# Nanobody designs against a bacterial DUF4258 domain-containing protein

Sequence of the target, a bacterial DUF4258 domain-containing protein (possibly a single domain of it): MLEPPGLRFIRAHVRAKRYRLTTHATTVRLERSITIPALERALLTGEIIERYPHDRPYPSCLVFGWLASGDPLHVVCSRGNIEPALRIVTLYEPEDALWGSDYKTRKVRK

Starting nanobody, numbered sequentially along the chain rather than by an antibody scheme: QVQLVESGGGLVQAGDSLRLSCAASGRTSSVLGMGWFRQALGKEREFVAVINGYDGSTYYTDSVKGRFTISRDNAKNTVYLQMNSLKPEDTAVYYCARADGPPFYKLLDPNYYDYWGQGTQVTVSS

A model of the two together, with the target as the first chain:
């Protein structure tokens, strides 16, 4: 049984270049003009703010980090059973409508 | 700002087909899932179909399995619901909904969804 990727696992795989982006994550990265070094820096210096052990197809987590611009970035990472085991599922800038000013706390109100 | 606009509803006879469309505006990078919910007069809003935004997997409520198909056109930022073999009990207002970010396992719960369309009426006469 796989567990959500931990921060140590994520950082080791990012440093080793042993990860891949899903097709969706690649599309989003290019649309937002986020370079691979920028994505990697956010992962290497960020923190896990939520864990999803029941997520499908694989357990996943949400990493919060920063772009060089000072903008916040959320990155969804999963841990699969086929190498490279670290997958970048999607990334996005957290919306103020959905996330608090710390970019870590979900707003309850709609 | 995210906006969802449904179209394609109408009045049809039992056995007919309809295709609903949901065009989304705004940022798409955070979308984890999009789905269709429906609310019949005097009833609670219920899950119909959802598509996972990052792996394309789909889930359906039992009463529509084999008849309804959800699909997504990422280039057009549009989600479709193909409804075949319609029955009077499918009569409802159909809502498109979008959930941003994880997790996927909550996509069947309407309280998880962050954005909702205005709804489109589907009426199936016998």
């Amino acid at each position: 049984m796989l567990e959500p990727p931990g921060l140590r696992f994520i950082r080791a795989h990012v440093r080793a270049k042993r990860y891949r982006l899903t097709t969706h994550a690649t599309t989003v990265r290019l649309e937002r003009s986020i370079t691979i070094p920028a994505l990697e820096r956010a992962l290497l210096t960020g923190e896990i703010i939520e864990r999803y052990p029941h997520d499908r197809p694989y357990p996943s987590c949400l990493v919060f980090g920063w772009l060089a611009s000072g903008d916040p970035l959320h990155v969804v990472c999963s841990r699969g059973n086929i190498e490279p085991a670290l997958r970048i599922v999607t990334l996005y800038e957290p919306e103020d409508a959905l996330w608090g000013s710390d970019y870590k706390t979900r707003k309850v109100r709609k | 700002q995210v906006q969802l606009v449904e179209s394609g509803g109408g009045l049809v006879q039992a056995g007919d087909s309809l295709r609903l469309s949901c065009a989304a505006s705004g940022r798409t990078s955070s979308v984890l899932g999009m789905g269709w919910f429906r609310q019949a007069l005097g009833k609670e809003r219920e899950f119909v179909a959802v598509i996972n935004g990052y792996d394309g997997s789909t889930y359906y409520t039992d009463s529509v399995k084999g008849r309804f198909t959800i699909s997504r056109d990422n280039a057009k930022n549009t989600v479709y619901l193909q409804m075949n073999s319609l029955k009077p009990e499918d009569t409802a207002v159909y809502y498109c909904a979008r959930a941003d970010g994880p997790p996927f396992y909550k996509l069947l719960d309407p309280n998880y969804y962050d954005y909702w369309g205005q709804g489109t009426q589907v009426t199936v006469s016998s």

All structures and binding effects described here were computed, and would have to be confirmed by experiment.

## Pro102His

The nanobody's Pro102, in CDR3, was changed to histidine. The starting design, which served as the first incumbent, could not be placed reliably on the target, so the proline had no known partners. Computed binding went down. The variant's position was equally uncertain, leaving no contacts to explain the decline.

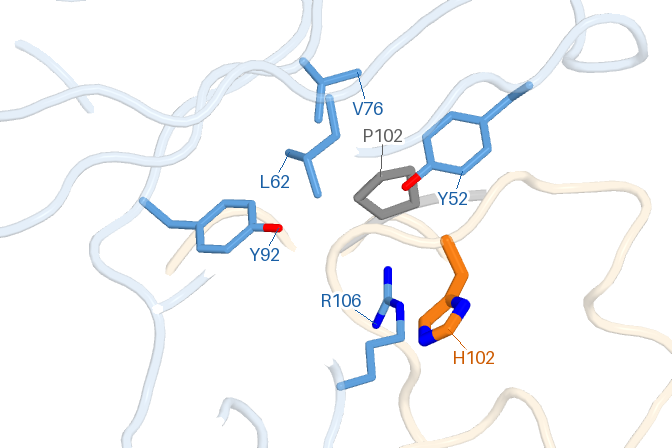
Pro102His near target Tyr52, Leu62, Val76, Tyr92 and Arg106, with the old side chain in gray, the new one in orange and target residues in blue. Dashes in these pictures mark polar contacts in a single prediction; the description keeps to bonds found in a majority of the models.

## Arg27Thr

In CDR1, Arg27, also without assignable contacts, gave way to a small, uncharged threonine. The design was about level with the incumbent by the score. Removing the positive charge did not settle the binding mode, and the arginine stayed.

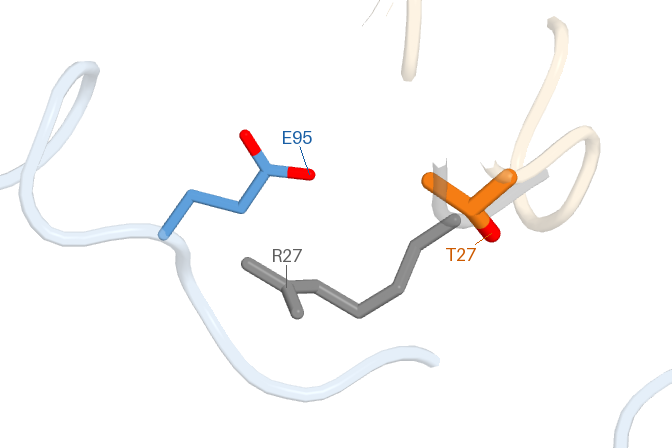
Arg27Thr beside target Glu95.

## Phe104Val

Valine replaced the aromatic Phe104 of CDR3, whose partners were undetermined. This change was expected to hurt, and it was dropped. Valine offers less hydrophobic surface than phenylalanine, but with neither complex well defined, that explanation was only a conjecture.

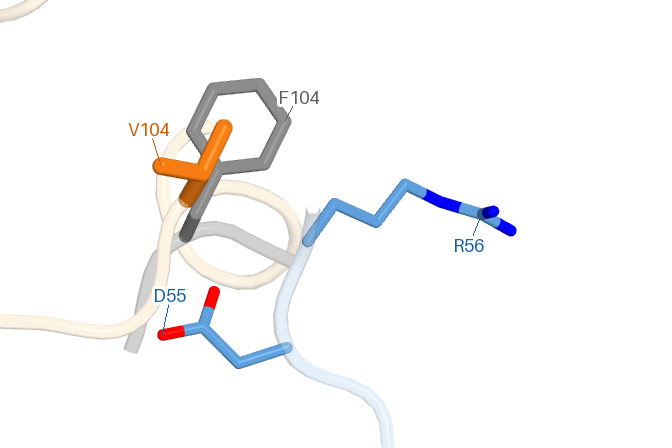
Phe104Val with target Asp55 and Arg56.

## Pro103Arg

Pro103 in CDR3 had no established contacts when it was exchanged for a long, positively charged arginine. The design was predicted to bind more weakly than the incumbent. It had no dependable placement either. Consecutive prolines restrict a loop's shape, so losing one may have loosened CDR3.

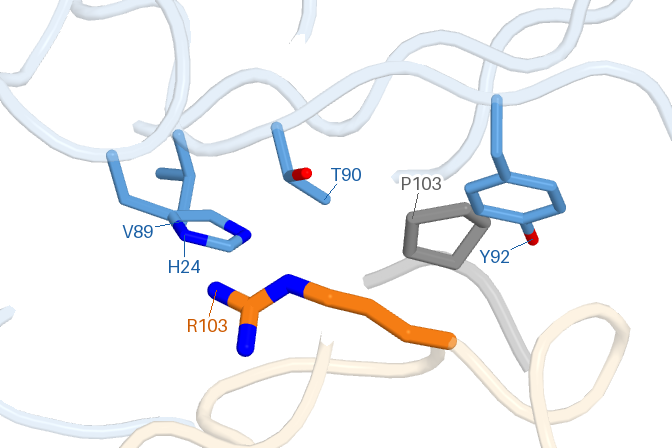
Pro103Arg near target His24, Val89, Thr90 and Tyr92, with the old binder superposed on the new pose.

## Tyr105Pro

A proline was introduced into CDR3 in place of Tyr105, another residue with no defined partner. By the score, the result was inferior, and its docking remained unresolved. The change removed both an aromatic ring and a backbone NH while constraining the chain, and any of these could have been the cost.

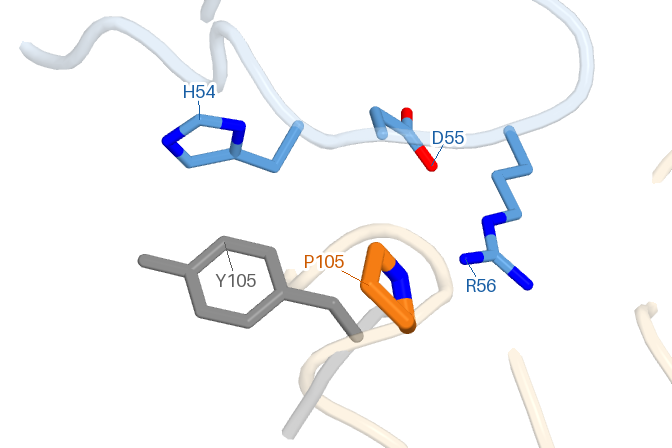
Tyr105Pro alongside target His54, Asp55 and Arg56.

## Gly101Trp

Gly101 of CDR3, for which no contacts could be assigned, became tryptophan. Computed binding fell, and no credible interface emerged. Glycine permits backbone angles that other residues disfavor, and the loop may have needed that freedom or lacked room for a large ring.

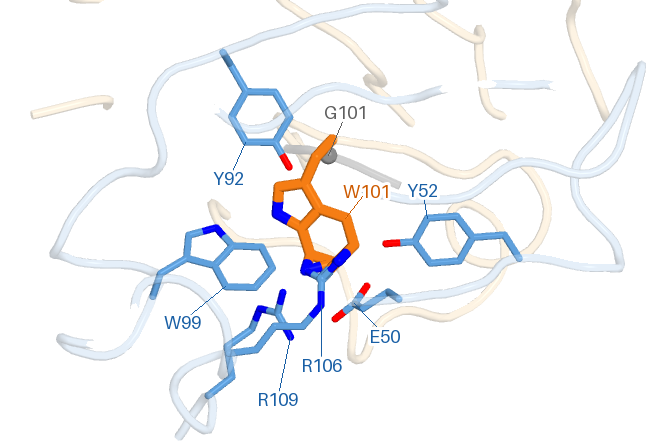
Gly101Trp among target Glu50, Tyr52, Tyr92, Trp99, Arg106 and Arg109.

## Ser29Asn

Asparagine took the place of Ser29 in CDR1, a residue whose relation to the target was unknown. Predicted binding was essentially unchanged. Swapping one small polar side chain for another left the orientation unsettled, and the starting design remained the incumbent.

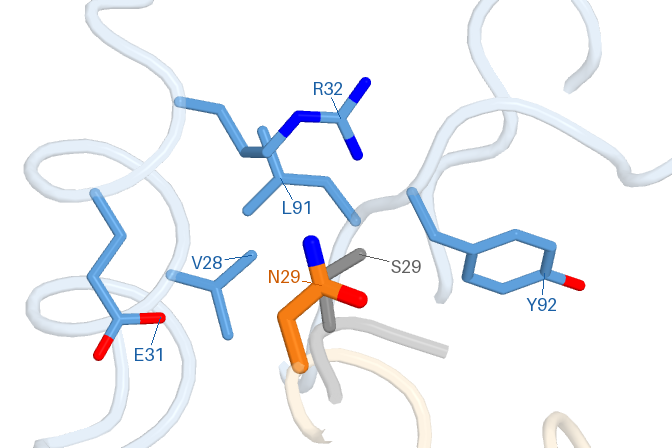
Ser29Asn near target Val28, Glu31, Arg32, Leu91 and Tyr92.

## Pro102Phe

The nanobody's Pro102, still without identified partners, was changed to phenylalanine. Weaker binding was predicted, again with no trustworthy model of the complex. Since a polar ring and a nonpolar ring had both fared poorly here, the position seemed to favor proline's compactness or rigidity.

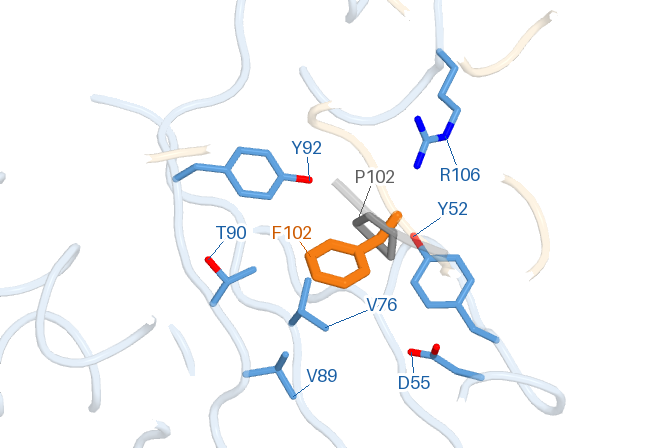
Pro102Phe with target Tyr52, Asp55, Val76, Val89, Tyr92 and Arg106.

## Gly101Phe

Phenylalanine was substituted for Gly101 in CDR3, where the incumbent offered no reliable contacts. The design was inferior by the score and could not be positioned with confidence. Together with the tryptophan result, this suggested that aromatic bulk did not suit the residue just before the two prolines.

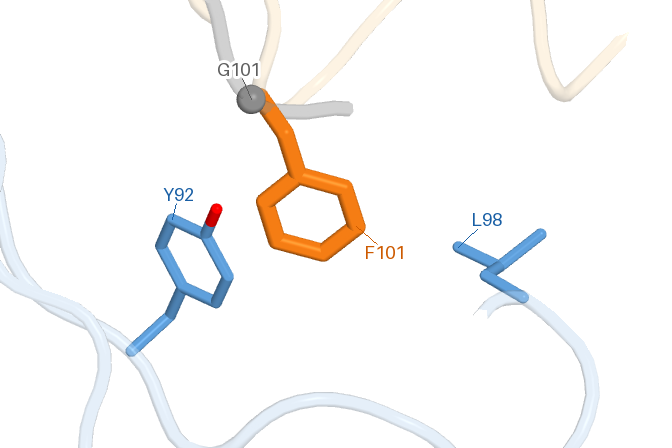
Gly101Phe next to target Tyr92 and Leu98.

## Gly53Tyr

In CDR2, Gly53, which had no assignable contacts, was replaced by tyrosine. Computed binding went up sharply, and this design became the incumbent.

The nanobody now adopted a well-defined position, in which the backbone of Tyr53 formed a hydrogen bond with His24, a helical residue of the target. The ring itself had no steady partner, so direct contacts did not account for so large a gain. Replacing a flexible glycine may have steadied CDR2 in a shape that fitted the target.

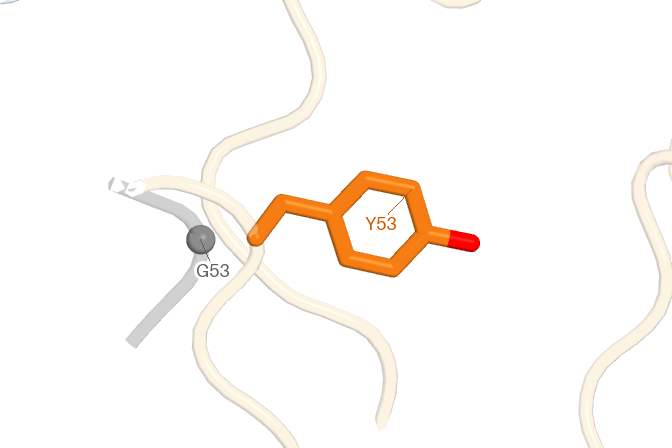
Gly53Tyr, with no target residue close enough to be drawn.

## Arg27Asn

Arg27 of CDR1 was changed to asparagine. In the new incumbent, the arginine formed a salt bridge with target Glu93 but also lay against target Arg32, bringing like charges together. The change made little difference by the score and was not kept.

Asn27 instead hydrogen-bonded to target Glu95, and the nanobody's Tyr59 came to rest on target Arg56. These contacts and the relief of repulsion plausibly offset the lost salt bridge.

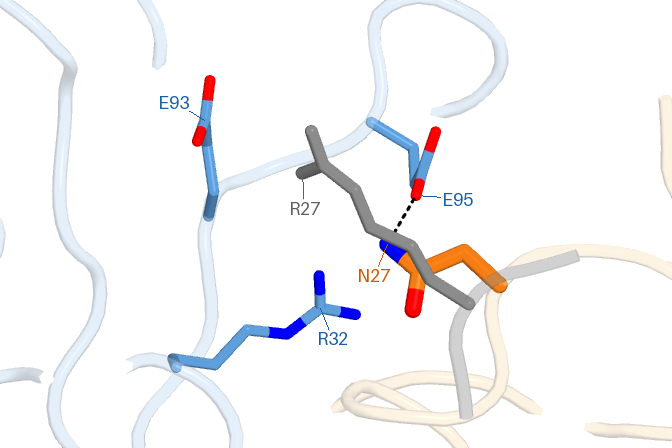
Arg27Asn with target Arg32, Glu93 and Glu95.

## Leu32Ser

Leu32 in CDR1 made no persistent contact with the target and was changed to the smaller, polar serine. The design was predicted to bind more tightly, and it took over as the incumbent, retaining Tyr53.

Ser32 had no persistent contact either. Elsewhere, however, the nanobody's Asp100 no longer lay close to target Glu95. The smaller side chain may have let the loops shift and eased this repulsion between acids, an indirect benefit.

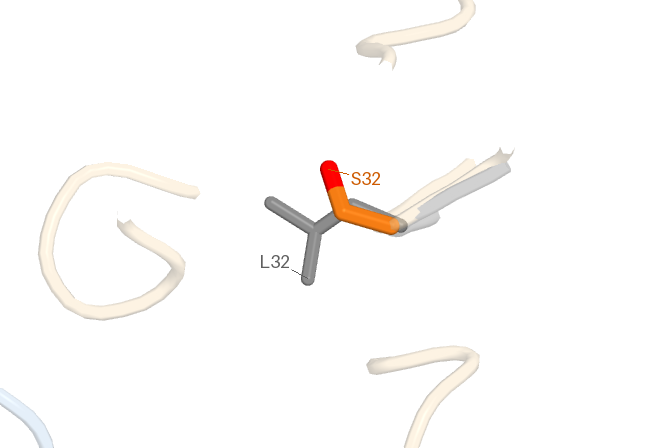
Leu32Ser, with no target residue near enough to appear.

## Pro103Ile

Isoleucine replaced Pro103 of CDR3, which rested against Tyr52 on a strand of the target. Computed binding dropped steeply, and the incumbent stood.

The variant no longer had a well-defined position on the target. Isoleucine is hydrophobic, yet it served no better as a substitute than arginine had. The likely requirement was proline's ring, which fixes the backbone while presenting a compact surface to the tyrosine.

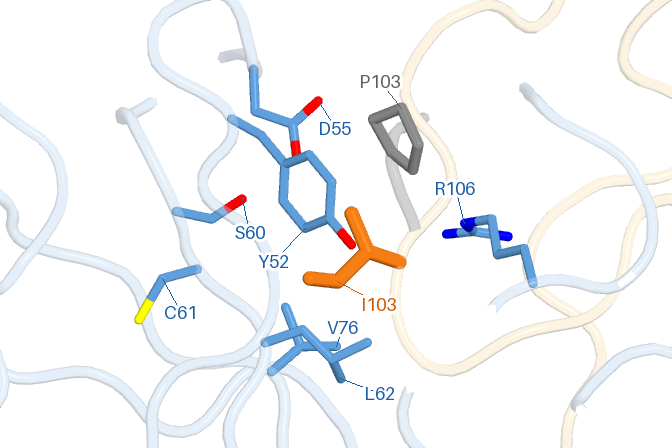
Pro103Ile near target Tyr52, Asp55, Leu62, Val76 and Arg106, with the variant superposed on the earlier design's pose.

## Tyr54Leu

The nanobody's Tyr54, in CDR2, lay against the target's strand residues Val89 and Thr90. It was changed to leucine. This design was superior by the score and became the incumbent, with Ser32 and Tyr53 carried along.

Leu54 nestled against target His24 instead, while Phe104 of CDR3 gained contact with target Val76. The smaller side chain may have fitted better beside the helix and left room for Phe104 to settle onto the hydrophobic strand surface.

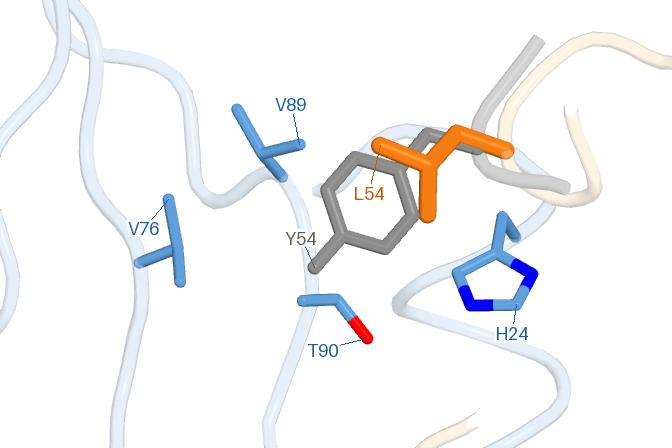
Tyr54Leu with target His24, Val76, Val89 and Thr90.

## Pro102Leu

Leucine was substituted for Pro102 in CDR3. In the incumbent, this proline sat among target Tyr52, Leu62, Val76 and Tyr92, and its backbone hydrogen-bonded to target Arg106. Far weaker binding was predicted, and the change was discarded.

The complex lost its defined arrangement, although leucine would seem chemically suited to such nonpolar surroundings. With histidine and phenylalanine also unfavorable, the simplest inference was that the site required proline's small size and constrained backbone.

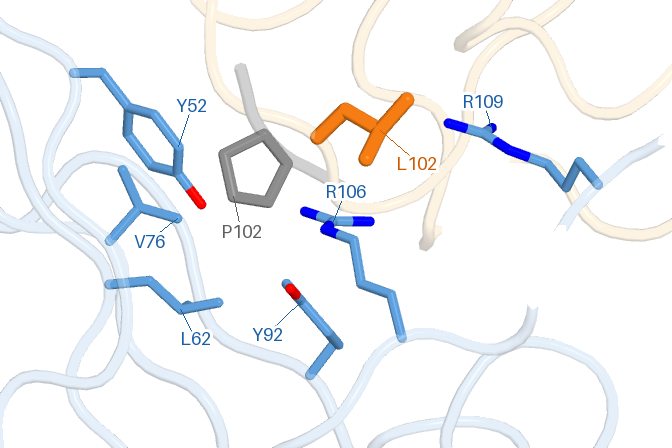
Pro102Leu among target Tyr52, Leu62, Val76, Tyr92, Arg106 and Arg109.

## Lys106Arg

Lys106 of CDR3, which only grazed target Lys110, was changed to arginine. Computed binding held roughly steady, and the lysine was retained. Arg106 made the same marginal contact, so the change preserved the charge at a position that apparently contributed little directly.

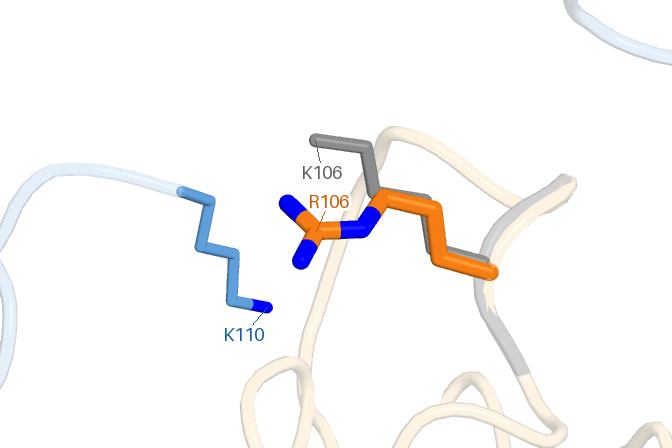
Lys106Arg beside target Lys110.

## Asp114Leu

Asp114 in CDR3 formed a salt bridge with target Lys110 and leaned on target Leu98, both in loops. It was replaced by leucine, which is similar in shape but nonpolar. The change was expected to hurt badly, and it was not adopted.

Leu114 could not form the salt bridge and only brushed Leu98. The hydrogen bond from the nanobody's Asp100 backbone to Lys110 also disappeared. The aspartate had probably held that lysine in place for both interactions.

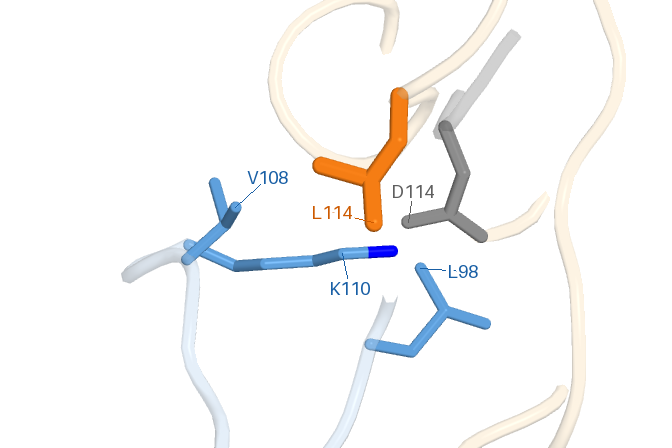
Asp114Leu with target Leu98, Val108 and Lys110.

## Ser29Thr

Ser29 in CDR1, which lightly touched target Val28, Thr90, Leu91 and Tyr92, was changed to threonine. The score scarcely distinguished the design from the incumbent, which stayed.

Thr29 lay against target Arg32, and the nanobody's Lys106 gained a hydrogen bond to the backbone of target Lys110. These contacts brought no evident benefit. As with asparagine earlier, the position seemed tolerant of small polar residues.

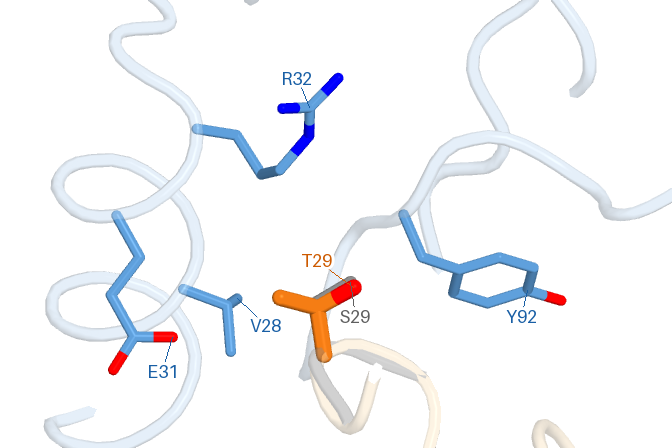
Ser29Thr near target Val28, Glu31, Arg32 and Tyr92.

## Leu32Ser + Gly53Tyr + Tyr54Leu

The best design overall carried Leu32Ser + Gly53Tyr + Tyr54Leu. It was predicted to bind far more tightly than the starting nanobody and had a confidently modelled interface.

Final sequence: QVQLVESGGGLVQAGDSLRLSCAASGRTSSVSGMGWFRQALGKEREFVAVINYLDGSTYYTDSVKGRFTISRDNAKNTVYLQMNSLKPEDTAVYYCARADGPPFYKLLDPNYYDYWGQGTQVTVSS

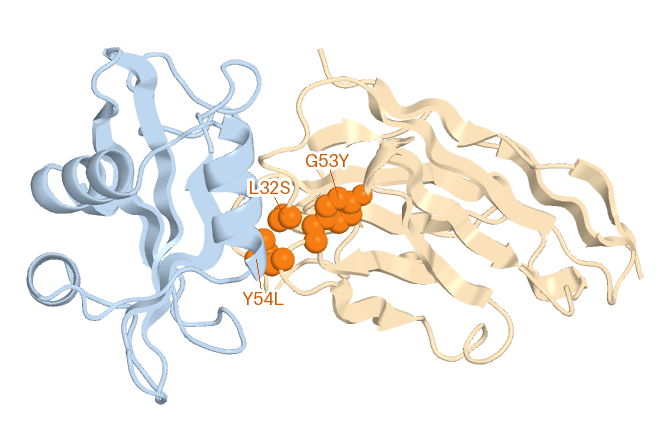
The final complex, with the target in pale blue, the nanobody in pale orange and the side chains changed by Leu32Ser + Gly53Tyr + Tyr54Leu as orange spheres.

## What the predictions favored at this target

CDR3 carried most of the interface, and the predictions favored keeping its central residues. Pro102 occupied the nonpolar strand surface formed by target Tyr52, Leu62, Val76 and Tyr92, with Pro103 against Tyr52 and Lys110. The aromatic Phe104 covered target Val76 and Val89, Tyr105 lay along target His54 and Asp55, and both made backbone hydrogen bonds to Asp55. Target Lys110 called for an acidic partner at nanobody position 114, supported by the Asp100 backbone and Tyr112, while Asp100, Asp114 and Tyr115 met target Leu98.

The improvements came from the other loops. In CDR2, the predictions preferred tyrosine to glycine at 53 and leucine to tyrosine at 54, both engaging target His24. In CDR1, they preferred serine to leucine at 32, apparently indirectly. Nanobody positions 27 and 29 tolerated the polar alternatives tried, and 106 accepted either lysine or arginine.

The predictions argued most strongly against replacing either CDR3 proline or exchanging Asp114 for a hydrophobic residue. They also disfavored aromatic bulk at Gly101, valine at 104 and proline at 105, although those changes were tested only before the nanobody had a defined position on the target.